Target, a response regulator receiver domain-containing protein from Pseudomonadota: MIGKMATKKILIVDDNEEVRNLIFLSLNMMSYDLYQAGDSDQATSQFEKQLPDLVVLDIMLPGDKSGLDLCAEFKKNGKHNCKIILLSAMSQPADISKGYDAGADAYITKPFSPMALIREIHKLAR

Starting design, an 81-residue minibinder: SEEKKEKIERLMRRIERLLRILAKMGEPVKKDYNSYALFFKQLKKDVKEAKNDKDKEELIELFEKFEKRIKRFIERYRRSQ

Predicted structure:
Amino acid sequence: MIGKMATKKILIVDDNEEVRNLIFLSLNMMSYDLYQAGDSDQATSQFEKQLPDLVVLDIMLPGDKSGLDLCAEFKKNGKHNCKIILLSAMSQPADISKGYDAGADAYITKPFSPMALIREIHKLAR
Amino acid sequence: SEEKKEKIERLMRRIERLLRILAKMGEPVKKDYNSYALFFKQLKKDVKEAKNDKDKEELIELFEKFEKRIKRFIERYRRSQ
């Protein structure tokens, strides 16, 4: 296994299949291990199972927990140094500030640029 | 810079042709077509916002990988028919 360095693991959390596929297509052309979740329960399960190095996390998720709630939980309860990028249609300064207060390492507004997402992931997953 | 811009335009035309092929395949690949078309739409916005040669080089790489992905999808689908 010396010849293969540990591939960075990225968890993609978004309930919208088209957005999840857009994120997946942006990243699948890079050398990452990609995992997906469509709701907060799946996201928690995959976070615990896969121990991802980075999470791309939609704020607006169905169910009892928002992406902000998950962000805080993953940062507090993660045993590994996980980076979190929040995705949101909300672009007001107060919305962005709430994202960083929850522990996010980056905040990207929707619709997002594939190049901007790739650049941010490359920067954070080093 | 003009050379890179022209290369991007050629790649975009090739990808457009591949997307038309997918569109003609119809319902069995409709979800794949929609995903590729949306990704292409977002990449076209990145082309409009490209400011320098570094941006263009990254776009060329991304378009080349995307073209290869679509080509492989079409080949696999045809082989499975």
């Amino acid at each position: 296994m010396i010849g293969k360095m540990a591939t960075k693991k990225i968890l993609i959390v978004d309930d919208n299949e088209e957005v999840r596929n857009l994120i997946f297509l942006s990243l699948n052309m890079m050398s990452y291990d990609l995992y997906q979740a469509g709701d907060s329960d799946q996201a928690t399960s995959q976070f615990e199972k896969q121990l991802p190095d980075l999470v791309v996390l939609d704020i607006m998720l169905p169910g009892d927990k928002s992406g902000l709630d998950l962000c805080a939980e993953f940062k507090k309860n993660g045993k590994h140094n996980c980076k979190i990028i929040l995705l949101s249609a909300m672009s007001q300064p107060a919305d962005i500030s709430k994202g960083y207060d929850a522990g996010a390492d980056a905040y990207i507004t929707k619709p997002f640029s594939p190049m901007a997402l790739i650049r941010e992931i490359h920067k954070l997953a080093r | 810079s003009e050379e890179k811009k022209e290369k991007i335009e050629r790649l975009m035309r090739r990808i457009e042709r591949l997307l038309r092929i997918l569109a003609k395949m119809g319902e069995p690949v409709k979800k794949d077509y929609n995903s590729y078309a949306l990704f292409f739409k977002q990449l076209k916005k990145d082309v409009k916002e490209a400011k320098n040669d570094k941006d263009k080089e990254e776009l060329i790489e991304l378009f080349e990988k995307f073209e290869k992905r679509i080509k492989r999808f079409i080949e696999r689908y045809r082989r499975s028919q």

The site was a mostly helical surface with a nonpolar patch formed by target Leu22, Leu25, Met29, Pro114, Met115 and Ile118. The binder covered it with helices 2 and 3, its Phe39 making the broadest contact. Binder Ser35 hydrogen-bonded to target Asn21, and binder Asp46 to target Ser113 and the Met115 backbone. Salt bridges joined binder Lys31 to target Glu17, and binder Asp55 and Glu58 to target Arg119.

All structures and binding outcomes here were predicted by computation, not measured.

## Mutant 1

The predicted binding outlook for K31H + D46Q + R69F was strongly negative. Binder His31 replaced the salt bridge to target Glu17 with hydrogen bonds to Glu17 and Asn21. Binder Gln46 kept the aspartate's hydrogen-bond partners, while Phe69 lay against target Leu25 and Met29. Losing the charges at 31 and 46 may have outweighed the added packing, but the changes were not separated.

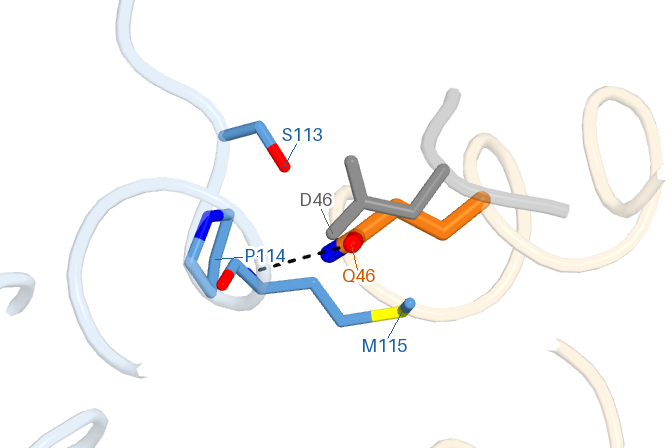
D46Q beside target Ser113, Pro114 and Met115, with the old side chain gray, the new one orange and target residues blue. The close-ups each come from a single predicted structure, whose polar contacts are dashed; some don't hold up in repeat predictions, and the text doesn't count them.

## Mutant 2

On this prediction, K31N + L38Y + F39Y would make binding weaker. On binder helix 2, Asn31 lost the salt bridge to target Glu17 and found no steady replacement. Binder Tyr38 reached target Glu18 as well as Leu22, and Tyr39 kept the phenylalanine's partners. The missing bridge or the extra bulk could have been responsible. The starting design remained the parent.

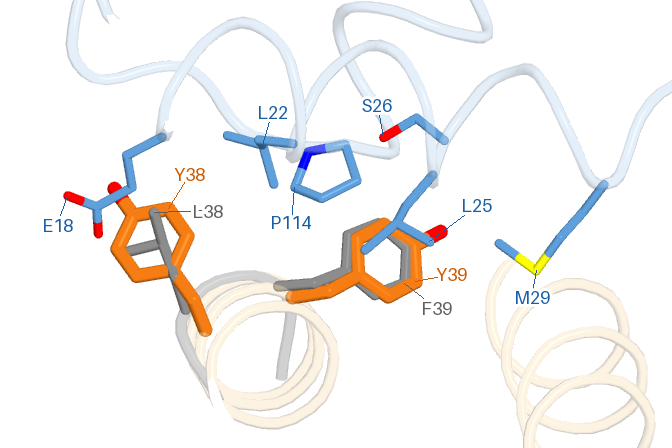
L38Y + F39Y with target Glu18, Leu22, Leu25, Ser26, Met29 and Pro114.

## Mutant 3

The model gave S35L + Y36F + K48R improved binding to the target. Binder Leu35 traded serine's hydrogen bond for packing against target Asn21, Leu22 and Leu25. Binder Phe36 stayed on target Leu25, and position 48 had no steady contact before or after. Covering the target's leucines with a nonpolar side chain was a plausible explanation, though not isolated here. All three changes were carried forward.

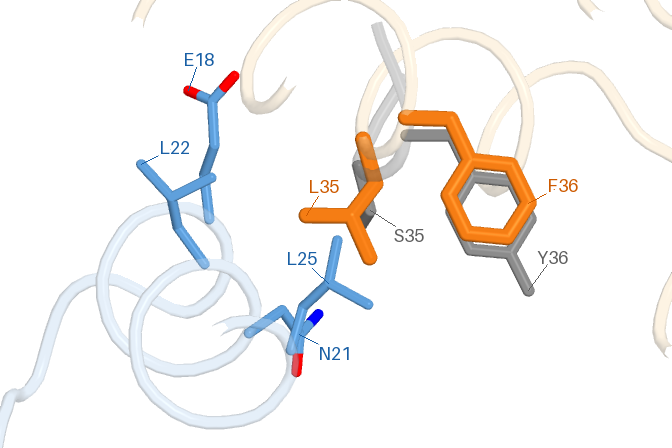
S35L + Y36F with target Glu18, Asn21, Leu22 and Leu25.

## Mutant 4

For L35P + L59F + K65R, the computed binding outlook was much worse than the parent's. Binder Pro35 only grazed target Asn21 and Leu25, where leucine had packed. Binder Phe59 stayed on target Met115, and Arg65 added a hydrogen bond to the target's Met29 backbone. Proline lacks the amide hydrogen that a helix uses, so it may also have disturbed helix 2.

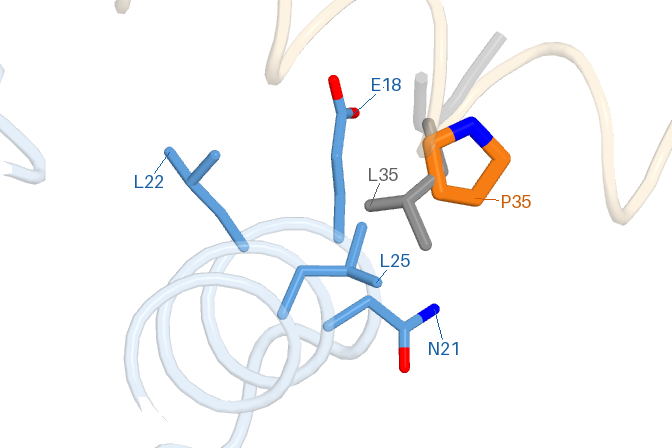
L35P facing target Glu18, Asn21, Leu22 and Leu25.

## Mutant 5

Q42L was predicted to make binding stronger. In the parent, Gln42 on helix 2 rested only on target Pro114, whereas leucine spanned target Leu22, Phe112 and Pro114. Binder Asp46 also settled against target Ser113. A branched hydrocarbon probably suited these nonpolar surroundings better than an amide, which is costly to remove from water. This mutant became the parent.

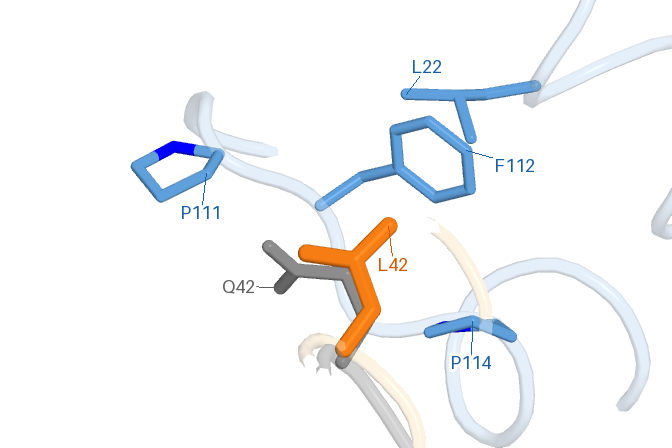
Q42L among target Leu22, Pro111, Phe112 and Pro114.

## Mutant 6

Model output for L35Y indicated impaired binding. Binder Tyr35 packed against target Glu18 and Asn21 and hydrogen-bonded to the latter, but left Leu22 and Leu25. Binder Lys31 regained its salt bridge to target Glu17. These polar gains apparently did not make up for the lost nonpolar packing, and leucine was retained.

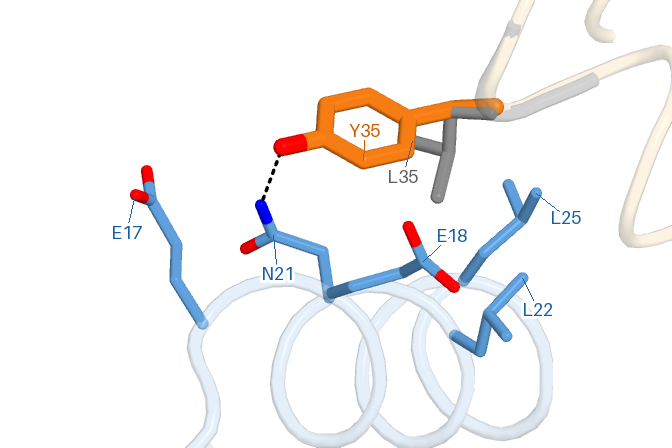
L35Y near target Glu17, Glu18, Asn21, Leu22 and Leu25.

## Mutant 7

The expected effect of F66L on binding was negative. Phe66, on binder helix 3, had only brushed target Leu25 and Met29, and leucine brushed Met29 alone. Binder Arg69 gained contact with target Leu25. Such small shifts did not explain the loss; the ring may have supported the binder's own fold.

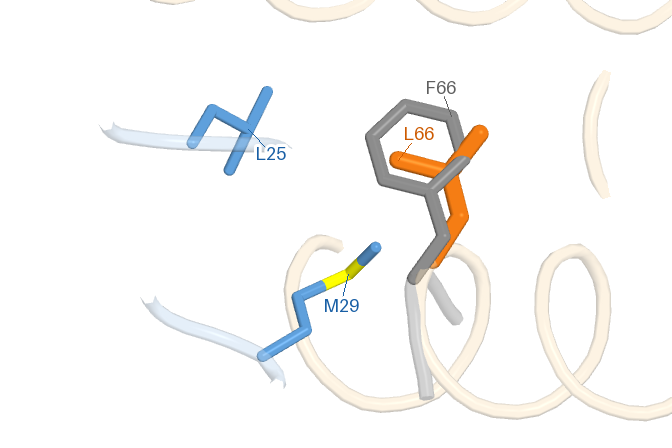
F66L opposite target Leu25 and Met29.

## Mutant 8

As modelled, L38A + E58D + L62I would strengthen binding. Binder Ala38 sat against target Leu22, whereas the parent's leucine had leaned on Glu18. On helix 3, Asp58 kept the salt bridge to target Arg119, Ile62 stayed on target Ile118, and both added contact with target Met115. Binder Lys65 also reached target Met30. Shorter or differently branched side chains may have allowed a closer fit. The three changes entered the parent together, their separate contributions unknown.

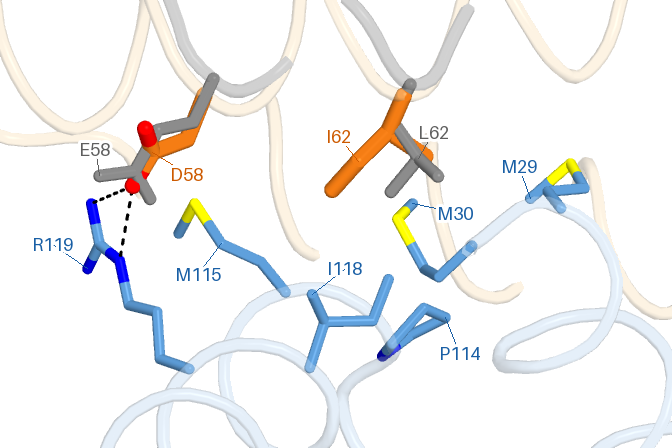
E58D + L62I with target Met29, Met30, Met115, Ile118 and Arg119.

## Mutant 9

For F39L, the model returned essentially unaltered binding. Binder Leu39 kept target Leu25 and Pro114 but gave up Leu22, Ser26 and Met29. Binder Leu42 also lost target Leu22, while binder Arg69 picked up target Met29. The contacts did not readily explain this tolerance, which suggested that the ring was dispensable. The parent kept Phe39.

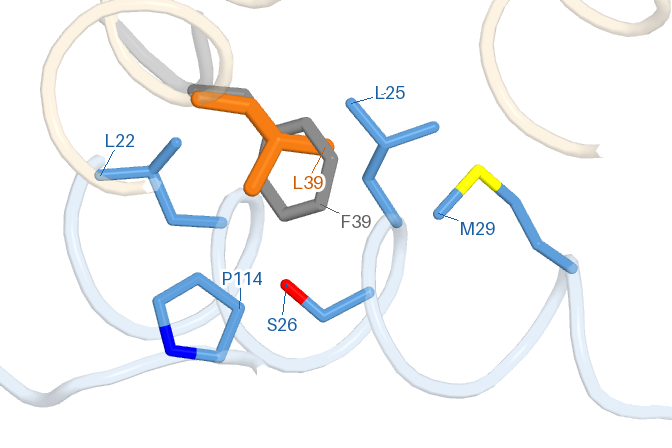
F39L amid target Leu22, Leu25, Ser26, Met29 and Pro114.

## Mutant 10

F36I + F39Y + F66L had a roughly neutral predicted binding outlook. Binder Tyr39 preserved the ring's packing and added a hydrogen bond to target Ser26. Binder Ile36 only skimmed target Leu25, and Leu66 stayed on target Met29. Elsewhere, binder Arg69 gained packing, Ala38 and Leu42 lost target Leu22, and Lys54 approached the target's like-charged Arg119. Gains and losses may have cancelled, since F66L alone had hurt an earlier parent. None of the changes was kept.

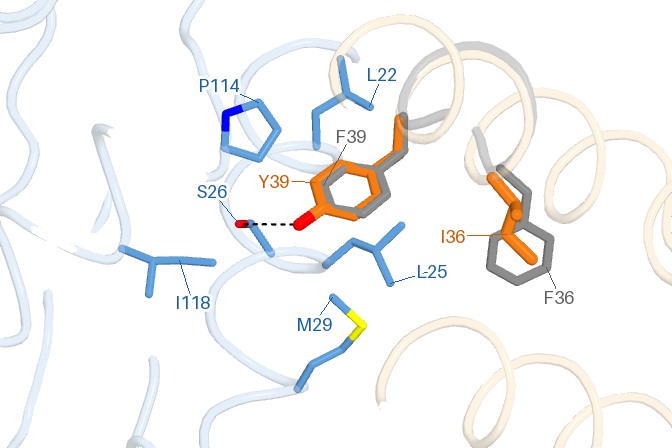
F36I + F39Y with target Leu22, Leu25, Ser26, Met29 and Pro114.

## Mutant 11

On this prediction, F36M + L42F + D46Y would make binding far weaker. The mutant could not be placed reliably, so its contacts were unknown. In the parent, Phe36 lay on target Leu25, Leu42 met target Leu22, Phe112 and Pro114, and Asp46 bonded to target Ser113 and the Met115 backbone. Two new rings a helical turn apart may have crowded this region.

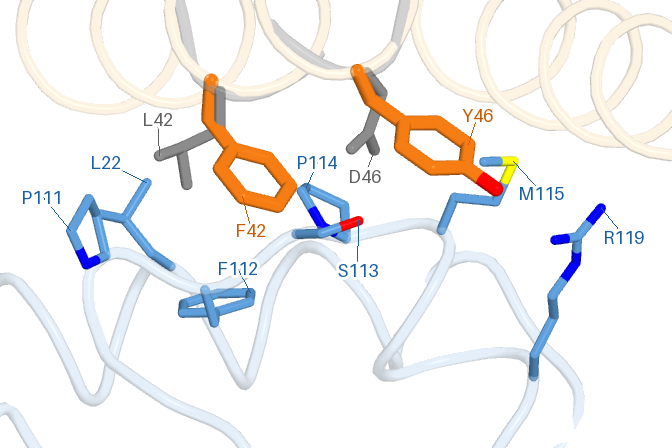
L42F + D46Y laid onto the parent's pose, near target Leu22, Phe112, Ser113, Pro114 and Met115.

## Mutant 12

The model showed severely impaired binding for L42V + K54R + L59F. Binder Val42 reached only target Pro114, losing Leu22 and Phe112. Binder Arg54 remained at the fringe of target Arg119, and Phe59 stayed on target Met115. Binder Leu35 and Ala38 lost target Leu22, and binder Asp55 lost target Met115. Valine was plausibly too short, although the larger residue at 59 could have shared the blame.

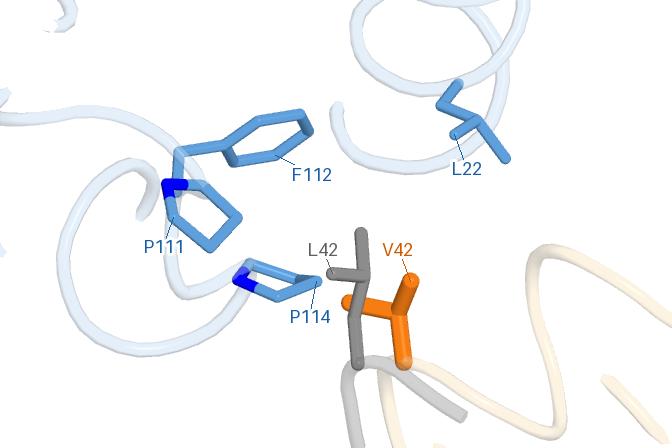
L42V beside target Leu22, Pro111, Phe112 and Pro114.

## Mutant 13

The computed binding outlook for F39Y + D58E + L59M was about neutral. Binder Tyr39 again hydrogen-bonded to target Ser26. Binder Glu58 kept the salt bridge but packed against target Arg119 instead of Met115, which binder Met59 still covered. These conservative changes seemed to preserve the chemistry that mattered, and the parent stood.

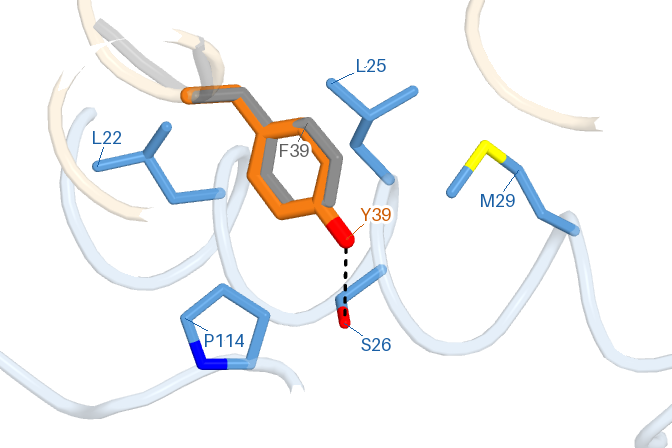
F39Y among target Leu22, Leu25, Ser26, Met29 and Pro114.

## Mutant 14

L35A was predicted to weaken binding. Binder Leu35 had packed against target Asn21, Leu22 and Leu25, but alanine scarcely reached the two leucines. Binder Ala38 lost target Leu22 as well. Because alanine favors helices, lost packing was a likelier cause than a damaged helix. Together with L35Y, this pointed to a medium-sized aliphatic side chain at 35.

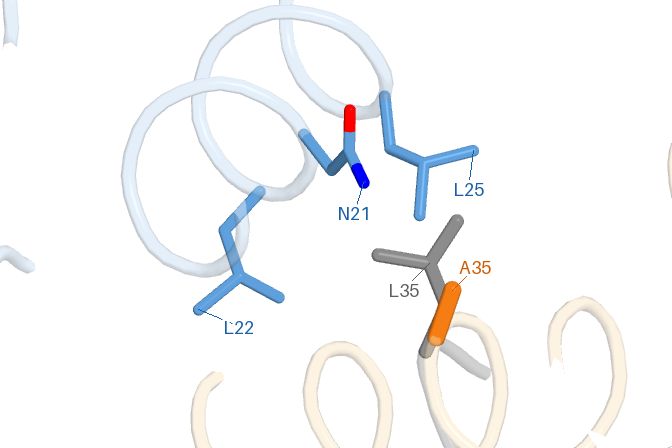
L35A facing target Asn21, Leu22 and Leu25.

## Mutant 15

Model output for D58S + I62V + F66Y indicated greatly impaired binding. Binder Ser58 lost the salt bridge to target Arg119, Val62 lost target Ile118, and Tyr66 made only glancing contact with target Leu25 and Met29. Binder Asp55 and Lys65 also came off target Met115 and Met30, respectively. Despite some new packing elsewhere, helix 3 appeared to have loosened at several points.

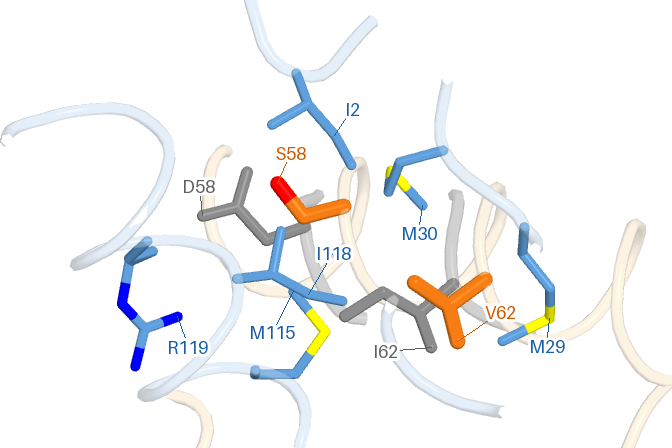
D58S + I62V with target Met29, Met30, Met115, Ile118 and Arg119.

## Mutant 16

For F39D + L42Y + I62N, the modelled binding outlook was sharply negative. No dependable bound arrangement emerged. All three parent residues had covered nonpolar target surface, including Leu22, Pro114 and Ile118. Burying a charge, a bulky phenol and an amide there was probably costly.

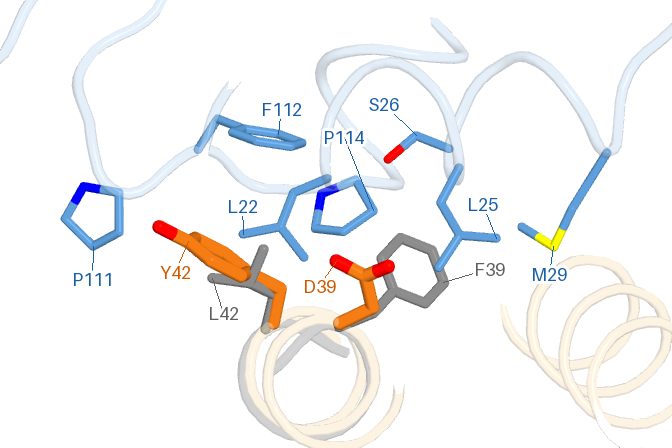
F39D + L42Y laid onto the parent's pose, with target Leu22, Leu25, Met29, Phe112 and Pro114.

## Mutant 17

D46S + D55M + K65Y was expected to make binding much weaker. The binder's placement was again uncertain, leaving only the parent's contacts as a guide. Binder Ser46 may have been too short to bond to target Ser113 and Met115, and Met55 could not form a salt bridge with target Arg119. Binder Tyr65 put a rigid ring where lysine had lain along target Met29 and Met30.

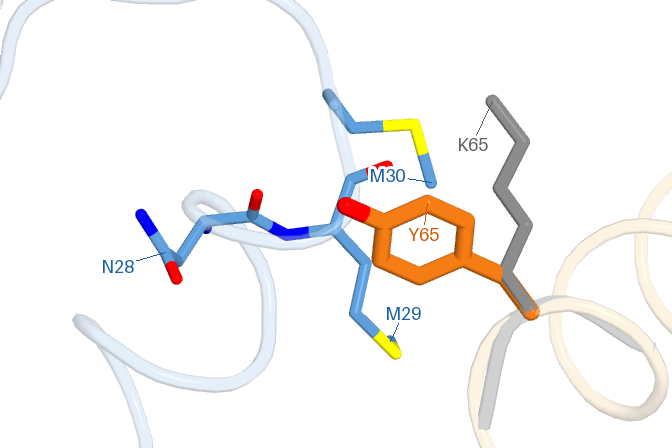
K65Y laid onto the parent's pose, beside target Asn28, Met29 and Met30.

## The best design and the target's preferences

Mutant 8 was the best overall, carrying S35L + Y36F + L38A + Q42L + K48R + E58D + L62I. Its predicted binding was far better than the starting design's, and its interface was modelled with confidence.

Final sequence: SEEKKEKIERLMRRIERLLRILAKMGEPVKKDYNLFAAFFKLLKKDVREAKNDKDKEDLIEIFEKFEKRIKRFIERYRRSQ

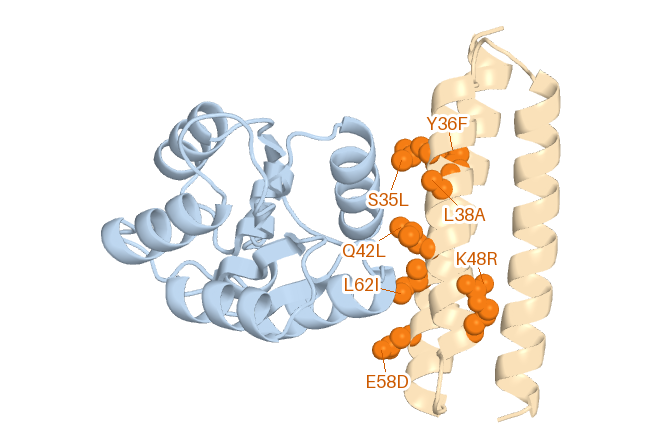
The final complex, with the target pale blue, the binder pale orange and side chains that differ from the start as orange spheres.

The predictions favored nonpolar side chains of the right size on binder helix 2. The clearest evidence was for Leu35, over target Leu22 and Leu25, and Leu42, against target Leu22, Phe112 and Pro114. Binder position 39 accepted phenylalanine, leucine or, in some combinations, tyrosine. Phe36 and Ala38 were favored only as parts of combined changes.

On helix 3, the favored design placed Leu59 and Ile62 over target Met115, with Ile62 also reaching target Ile118, and kept phenylalanine at 66. It retained binder Asp46 for hydrogen bonds to target Ser113 and the Met115 backbone, and acids at 55 and 58 opposite target Arg119, although none of these polar contacts was tested alone.

The predictions argued against alanine or tyrosine at binder position 35. On the less direct evidence of combined changes, they also disfavored proline there, valine or aromatic rings at 42, phenylalanine at 59, strongly polar residues at 39 and 62, and removal of the acids at 46, 55 and 58.